User: The target is a DUF934 domain-containing protein from Acetobacter, possibly just one domain of it, and the binder is a nanobody.

Target: MPLVDQNGRPVRETWQATDIPPASGHNLLLPFQVARDMSPTELTRIAPIGLRVDGNTAFDQIVPILAYVGMVVISFPSFRDGRGFTLATTLRRHGFSGELRASGSILPDQLAALRQCGFSSIETPPAHPPAQWQAAASSFSEARPLLKHLLAQRSSVK

Starting nanobody: QVQLQESGGGLVQAGGSLRLSCAVSGIYDDVMQQYWYRQAPGKQRELVAIIPPGVKLSYADSAKGRFTISRDNTKNTVYLQMDNLKPEDTAVYYCNALKHHYSYWGQGTQVTVSS

The predicted pose of the binder on its target:
């Protein structure tokens, strides 16, 4: 599935999905249930990992392994399910700085809410290809051009 | 642009200690997750220490109980305290920070432990 960032721009996939973690590797995307059962020694050998979670996965279940995690993919079973937004917000408030990716039953109309909750990438569903997400991003990004410019200038420390 | 610079490596006798530093500069939106890795010649890179998300200033044990990671947010610097060093700890040590879909790495600092 094509990936876009929170501004609808293409993102290169760097994660490899697997249901069975190998003894070594990196950037492996695992189902939460698989990663949850791994020991700290096993997680250390393959960190950083990605986690695939859904609306039934509570933040407290993720906390014990979150230190090894560089990406969380939150699957939305329905565009009406708000639990994925709450989980994303909770992860960011806890200090998770990696990639938060939205997947599943999501609509471009939700892009502003996804960004506000801290999502940084989107697995675009076939019904809503990347162009729709880019269009959605353009419709609201015009409201804050000066702030974005000022923040970009702070990165010139060298 | 986020930049990481390691320092504090060098030659030390077995049983000795070193403290590595990782200075972080560039864009700061939030506290980034930070890690120390090491890579010895001919071996795969391995994770040595983690600052968990949500930790502002703390100490955490390393994978083997001899290493402690900490962070000074006022200096945007992460430290790796390495005690009771052994020749097997000889490696290039790298710090790493994660921000969204970006992964930032320093150039590495050499640690050599003589017997």
């Amino acid at each position: 599935m094509p990936l876009v960032d929170q501004n609808g721009r293409p993102v290169r996939e760097t994660w490899q999905a697997t249901d069975i973690p190998p003894a070594s590797g990196h950037n492996l995307l695992l189902p939460f249930q698989v990663a949850r059962d791994m020991s700290p020694t096993e997680l250390t050998r393959i960190a950083p990992i990605g986690l695939r979670v859904d609306g039934n996965t509570a933040f407290d279940q993720i906390v014990p392994i979150l230190a090894y995690v560089g990406m969380v993919v939150i699957s939305f079973p329905s565009f009406r399910d708000g639990r994925g937004f709450t989980l994303a917000t909770t992860l960011r408030r806890h200090g998770f700085s990696g990639e938060l990716r939205a997947s599943g039953s999501i609509l471009p109309d939700q892009l502003a809410a996804l960004r506000q909750c801290g999502f940084s990438s989107i697995e675009t569903p076939p019904a809503h290809p990347p162009a729709q997400w880019q269009a959605a991003a353009s419709s609201f990004s015009e409201a804050r051009p000066l702030l974005k410019h000022l923040l970009a200038q702070r990165s010139s420390v060298k | 642009q986020v930049q990481l610079q390691e320092s504090g490596g060098g030659l030390v006798q077995a049983g000795g200690s070193l403290r590595l530093s990782c200075a972080v500069s560039g864009i700061y939106d939030d506290v980034m997750q930070q890690y120390w890795y090491r890579q010895a010649p001919g071996k795969q890179r391995e994770l040595v220490a983690i600052i968990p998300p949500g930790v502002k200033l703390s100490y955490a044990d390393s994978a083997k109980g001899r290493f402690t990671i900490s962070r000074d947010n006022t200096k945007n610097t992460v430290y790796l305290q390495m005690d009771n060093l052994k020749p097997e700890d000889t490696a290039v040590y790298y710090c790493n920070a994660l921000k969204h879909h970006y992964s930032y790495w320093g150039q590495g600092t050499q640690v050599t432990v003589s017997s």

Where is the site?

Advisor: It spans the target's helical residues Thr44, Ala67, Tyr68 and Arg92, the stretch from Gly95 to Glu99, and nearby loop residues Val11, Pro48 and Ser120. Nanobody numbering is sequential. All structures and binding effects here are computed and would need experimental confirmation.

User: The first step is Gly54Thr + Leu98His. In CDR2, Gly54 grazes target His94; in CDR3, Leu98 forms a backbone hydrogen bond with target Ser97. What happens?

Advisor: The variant ranks far worse and has no reliable pose, so neither substitution can be singled out. The starting design remains the current lead.

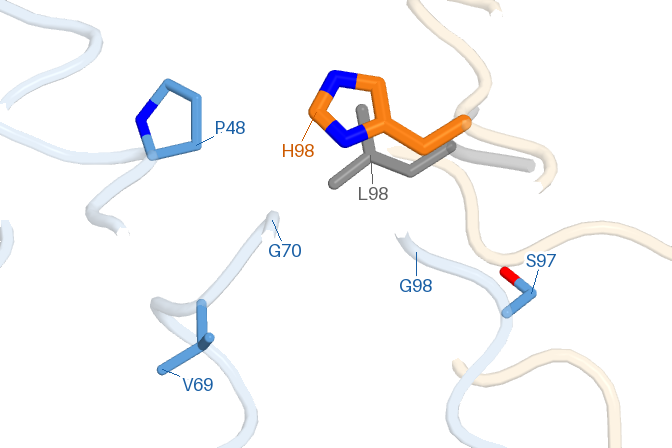
Leu98His near target Pro48, Gly70 and Ser97, with the old side chain gray, the new one orange and target residues blue. Only one of the repeated predictions is pictured each time, with dashes for its possible hydrogen bonds; the text follows the consensus of the predictions, so the two can differ.

User: What about Tyr35Phe + Leu98Tyr? Tyr35, in CDR1, hydrogen-bonds to the backbone of target Ala67, and Leu98 to Ser97.

Advisor: Predicted binding is greatly reduced, and the placement is uncertain. Phenylalanine lacks the hydroxyl for that bond to Ala67, but the bulkier residue at 98 could also be responsible.

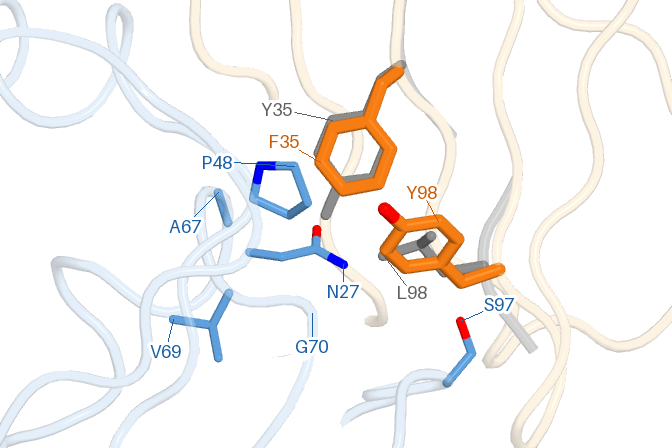
Tyr35Phe + Leu98Tyr laid onto the earlier pose, near target Pro48, Ala67 and Ser97.

User: And Ser58Lys, at a CDR2 position with no steady target contact?

Advisor: Predicted affinity is essentially unchanged. Lysine finds no lasting partner either, and is not kept.

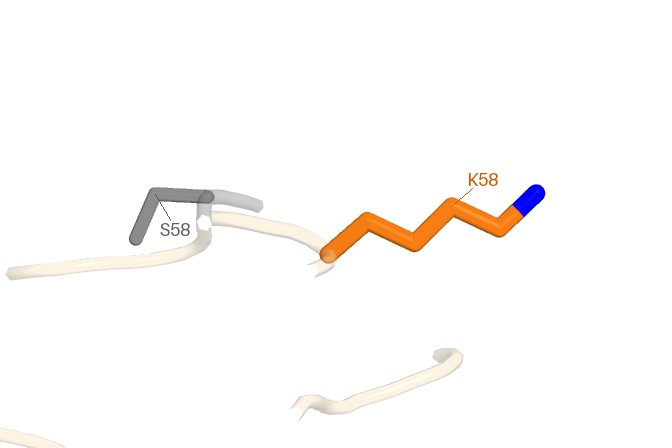
Ser58Lys, with no target residue close enough to draw.

User: Next is Gln33Tyr + Leu98Phe. Gln33, in CDR1, hydrogen-bonds to the backbones of target Val69 and Ser97 and rests against Phe96. Leu98 has its backbone bond to Ser97.

Advisor: This pair is predicted to bind far more weakly, with no dependable pose. Tyrosine probably cannot reproduce the bonds of glutamine's amide, though either new ring might crowd the interface.

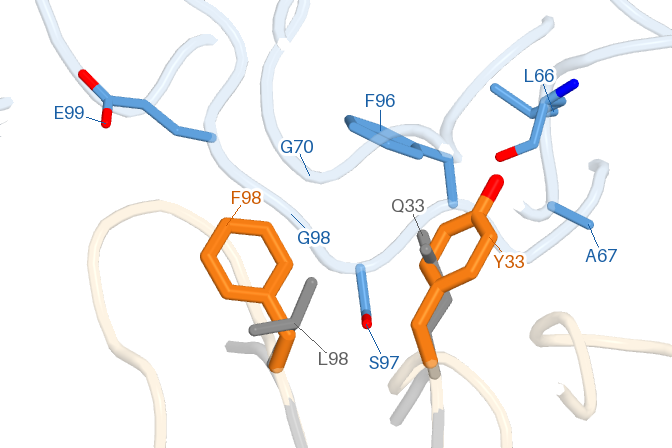
Gln33Tyr + Leu98Phe laid onto the earlier pose, near target Gly70, Phe96 and Ser97.

User: How does Ile27Lys fare? Ile27, in CDR1, has no consistent contact with the target.

Advisor: It ranks worse. Lysine makes no steady contact either, so the contacts do not explain the drop.

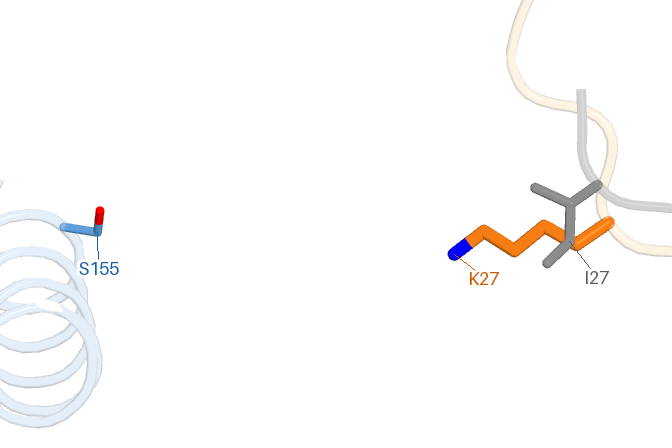
Ile27Lys near target Ser155.

User: And His101Leu? This CDR3 histidine lies against target Val11 and Glu99.

Advisor: It is predicted to bind more tightly and becomes the current lead. Leucine keeps those contacts and reaches target Ser120, while binder His100 gains a hydrogen bond to that serine. A flexible, nonpolar side chain probably fits better between Val11 and the carbon stem of Glu99.

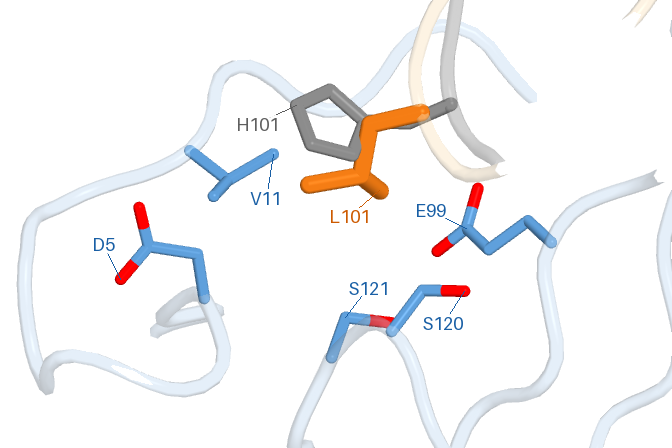
His101Leu among target Val11, Glu99 and Ser120.

User: Then comes Val31Asp + His100Glu. Val31, in CDR1, brushes target Ser97. His100 hydrogen-bonds to target Arg92 and Ser120, and pairs backbone to backbone with Ser97 and Glu99.

Advisor: Predicted binding is about the same, so neither is adopted here. Glu100 forms a salt bridge with Arg92 and retains the backbone pairing and Ser120 bond, while Asp31 only skims target Gly95 and Ser97. CDR2 also gains contacts. The substitutions may offset each other, or both may matter little.

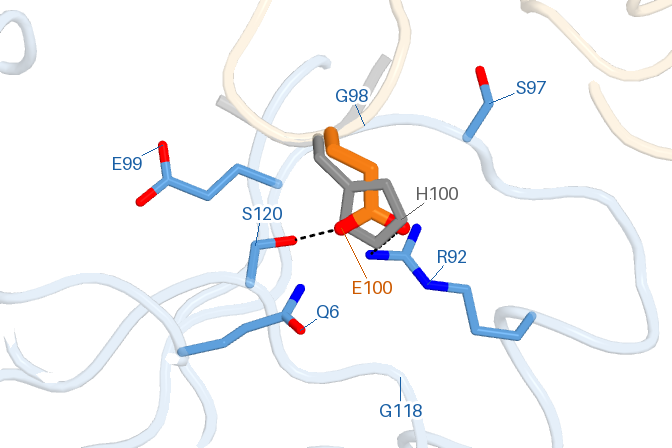
His100Glu near target Arg92, Glu99 and Ser120.

User: What does Leu98Arg do? In the current lead, Leu98 rests against target Gly70 and keeps its backbone bond to Ser97.

Advisor: Predicted affinity is lower. Arginine hydrogen-bonds to target Asn27 and contacts Pro48, but the pose shifts. Binder Gln33 gains a bond to target Ala67 while losing its Phe96 contact and a bond to the Ser97 backbone. The long side chain seems to win its contacts at a neighbor's expense.

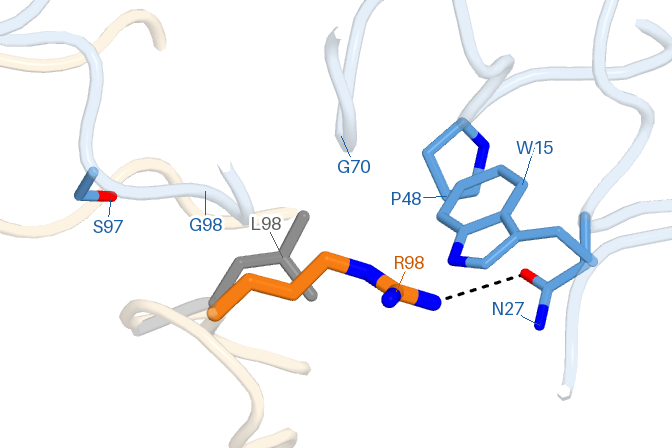
Leu98Arg near target Asn27, Pro48 and Gly70.

User: And Gln33Asp + Leu98Gln? Gln33 engages target Val69, Phe96 and Ser97, and Leu98 meets Gly70 and Ser97.

Advisor: The design ranks far worse, without a trustworthy pose. Aspartate is shorter than glutamine and cannot donate hydrogen bonds to backbone carbonyls, which may matter, but position 98 also turns polar.

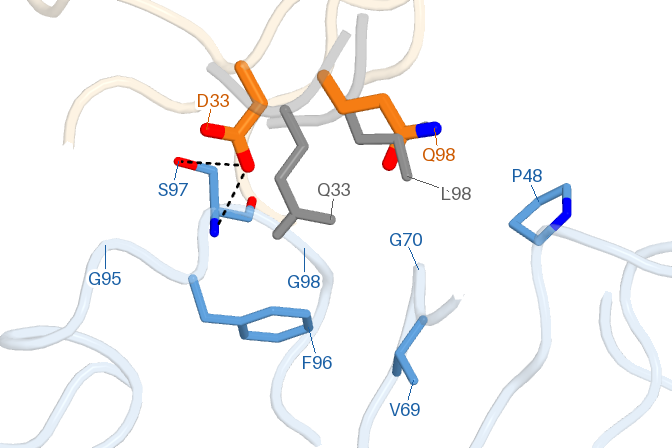
Gln33Asp + Leu98Gln near target Val69, Gly70, Phe96 and Ser97.

User: What about Gln33Ile + Leu101Tyr? Gln33 has those same partners, and Leu101 touches target Val11, Glu99 and Ser120.

Advisor: Together they are predicted to diminish binding sharply, and no clear pose emerges. Isoleucine's side chain cannot hydrogen-bond, and tyrosine may be too large at 101; their effects cannot be separated.

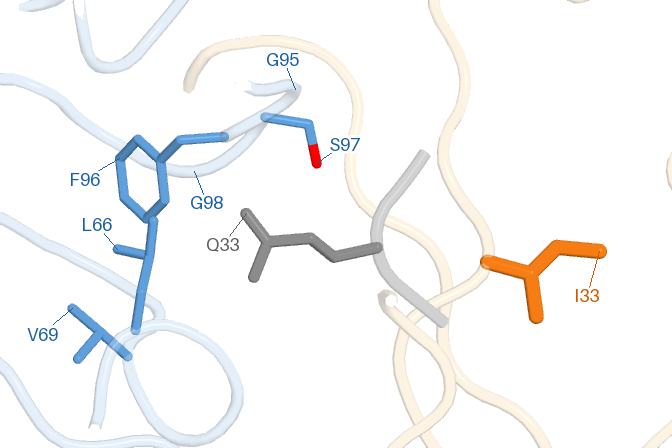
Gln33Ile laid onto the earlier pose, near target Val69, Phe96 and Ser97.

User: Now His100Tyr. The histidine bonds to target Arg92 and Ser120, alongside its backbone pairing.

Advisor: Predicted binding is reduced. Tyrosine preserves the pairing and leans on Arg92, but the hydrogen bonds to Arg92 and Ser120 disappear, and binder Leu101 loses target Val11. The position appears to need a compact polar group within reach of those partners.

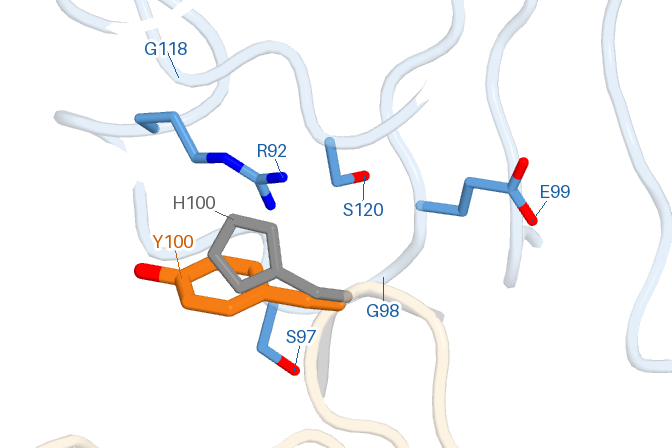
His100Tyr near target Arg92 and Ser120.

User: How about Tyr35Arg + Gly54Ser? In the current lead, Tyr35 only lightly touches target Pro48, Ala67 and Val69, and Gly54 grazes His94.

Advisor: Predicted affinity is much lower. Arg35 just brushes Pro48, Ser54 still grazes His94, and binder Gln33 loses its bond to the target's Val69 backbone. Either a charge on this largely nonpolar patch or the loss of glycine's flexibility could be responsible.

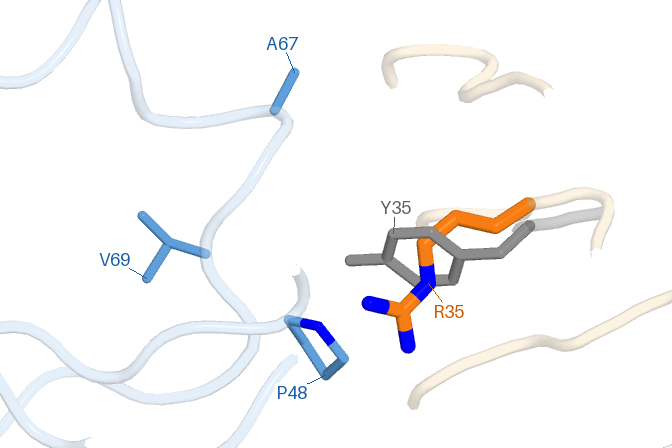
Tyr35Arg near target Pro48, Ala67 and Val69.

User: What does Ser58Lys do in the current lead, where the serine still has no steady partner?

Advisor: Again it ranks about the same and is left out. Lysine makes no lasting contact, and although binder Leu98 loses its contact with target Gly70, that seems to cost little.

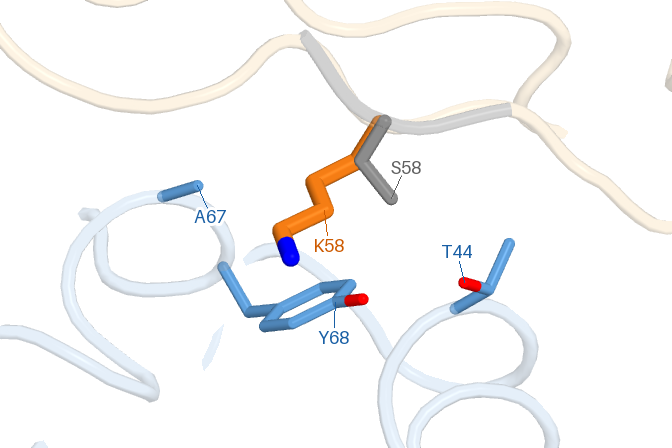
Ser58Lys near target Thr44, Ala67 and Tyr68.

User: And Leu98Trp, replacing the leucine beside target Gly70 and Ser97?

Advisor: It is predicted to bind much more weakly. Tryptophan keeps the backbone bond to Ser97 but contacts target Trp15 and Pro48 instead of Gly70. The ring is probably too big for leucine's place.

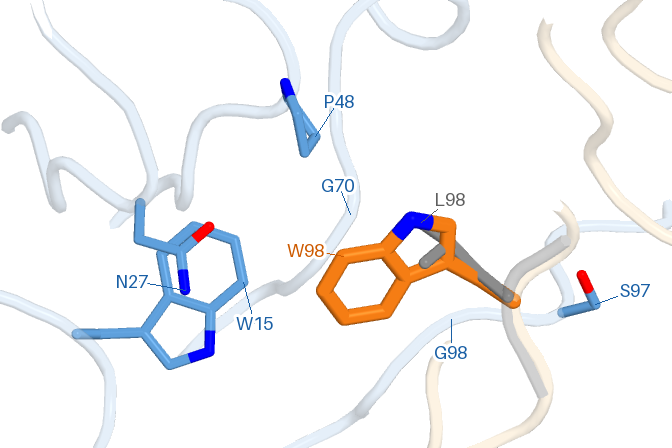
Leu98Trp near target Trp15, Pro48 and Gly70.

User: Next is Gly54Ala + Leu98Ala, at the positions facing target His94 and Gly70, respectively.

Advisor: This ranks far worse. Ala54 presses against His94, while Ala98 hardly reaches Ser97. The pose shifts: binder Gln33 loses target Phe96 and a bond to Ser97, and framework Leu47 leaves target Thr44. A gap at 98, crowding at 54, or both could explain it.

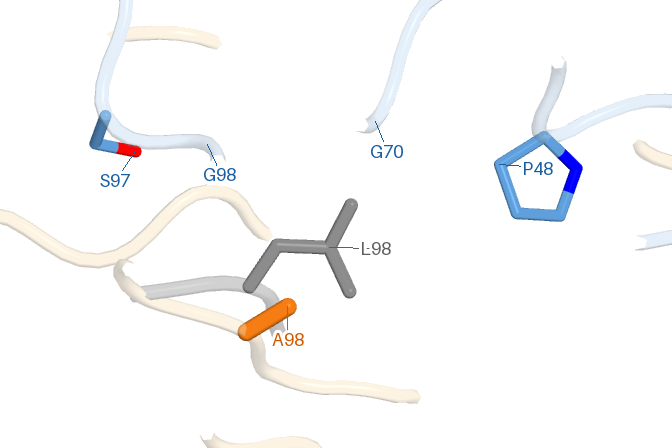
Leu98Ala near target Pro48, Gly70 and Ser97.

User: What about Leu98Ile, at that same spot by target Gly70 and Ser97?

Advisor: Predicted binding is virtually unchanged, so leucine stays. Isoleucine preserves both contacts and adds target Gly98. Set beside arginine and tryptophan, this suggests that a medium-sized aliphatic side chain suits the space.

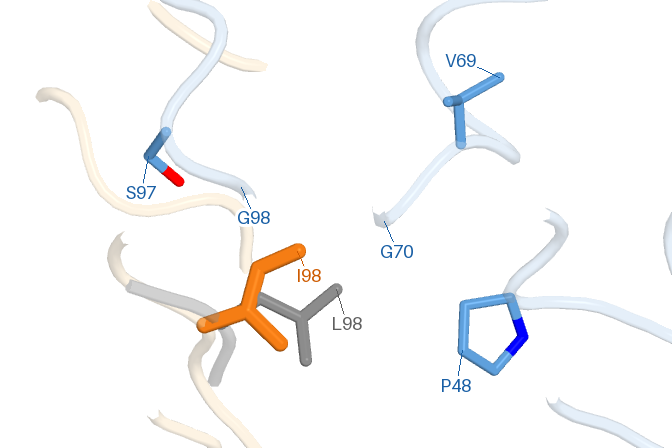
Leu98Ile near target Gly70, Ser97 and Gly98.

User: And Pro52Asn + His100Glu? Pro52, in CDR2, makes only glancing contact with target Ala67. His100 bonds to target Arg92 and Ser120 and pairs with Ser97 and Glu99.

Advisor: Predicted binding is improved, and this becomes the current lead. Asn52 hydrogen-bonds to the Ala67 backbone, which proline cannot do. Glu100 forms a salt bridge with Arg92 while keeping its other partners, and binder Leu98 gains target Pro48. Since Glu100 brings no net gain alongside Asp31, Asn52 may be important, but neither substitution is tested alone.

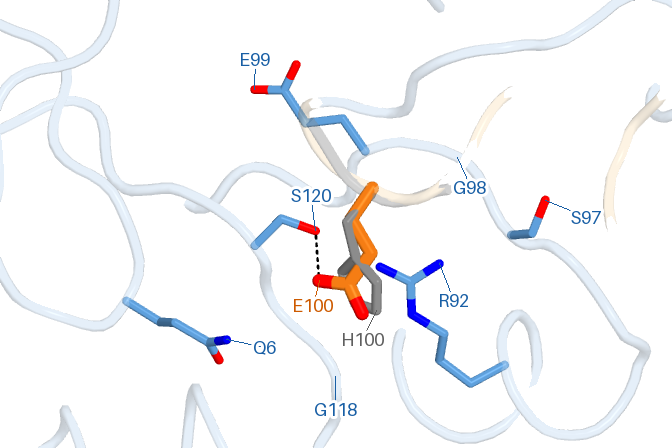
His100Glu beside target Arg92, Ser97, Glu99 and Ser120.

User: Which design is best overall?

Advisor: The one carrying Pro52Asn + His100Glu + His101Leu. It ranks far better than the start, and its predicted interface is confident.

Final nanobody: QVQLQESGGGLVQAGGSLRLSCAVSGIYDDVMQQYWYRQAPGKQRELVAIINPGVKLSYADSAKGRFTISRDNTKNTVYLQMDNLKPEDTAVYYCNALKELYSYWGQGTQVTVSS

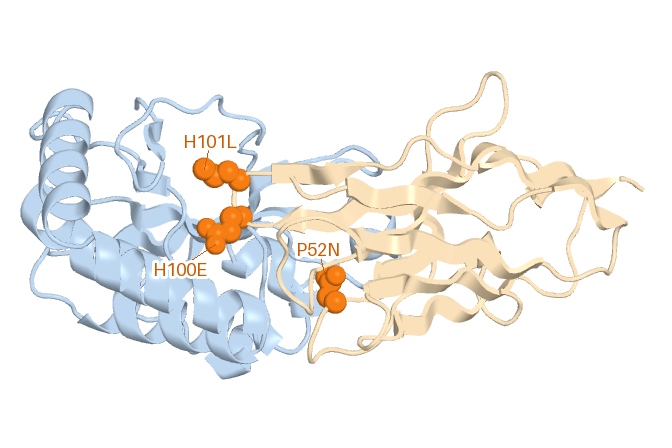
The final complex, with the target pale blue, the binder pale orange and side chains that differ from the start as orange spheres.

User: So what does this target want from a binder?

Advisor: The predictions favor hydrogen bonds to its exposed backbone, surrounded by modestly sized nonpolar side chains. Binder Gln33 bonds to the backbones of target Val69, Ser97 and Gly98, Asn52 to that of Ala67, and the CDR3 main chain pairs with Ser97 and Glu99.

On the binder, position 100 suits glutamate or histidine, which can engage target Arg92 and Ser120. Position 101 favors leucine against target Val11 and Glu99, and position 98 takes leucine or isoleucine beside target Gly70. Binder Leu47, Ile50 and Val55 cover the helical patch around target Thr44, Ala67 and Tyr68, where Ser58 also makes contact in the final model.

The predictions argue against arginine or tryptophan at binder position 98, tyrosine at 100 and lysine at 27. Binder Gln33, Tyr35 and Gly54 are also best retained: every variant replacing them ranks far worse, although each carries a second substitution that could be the cause.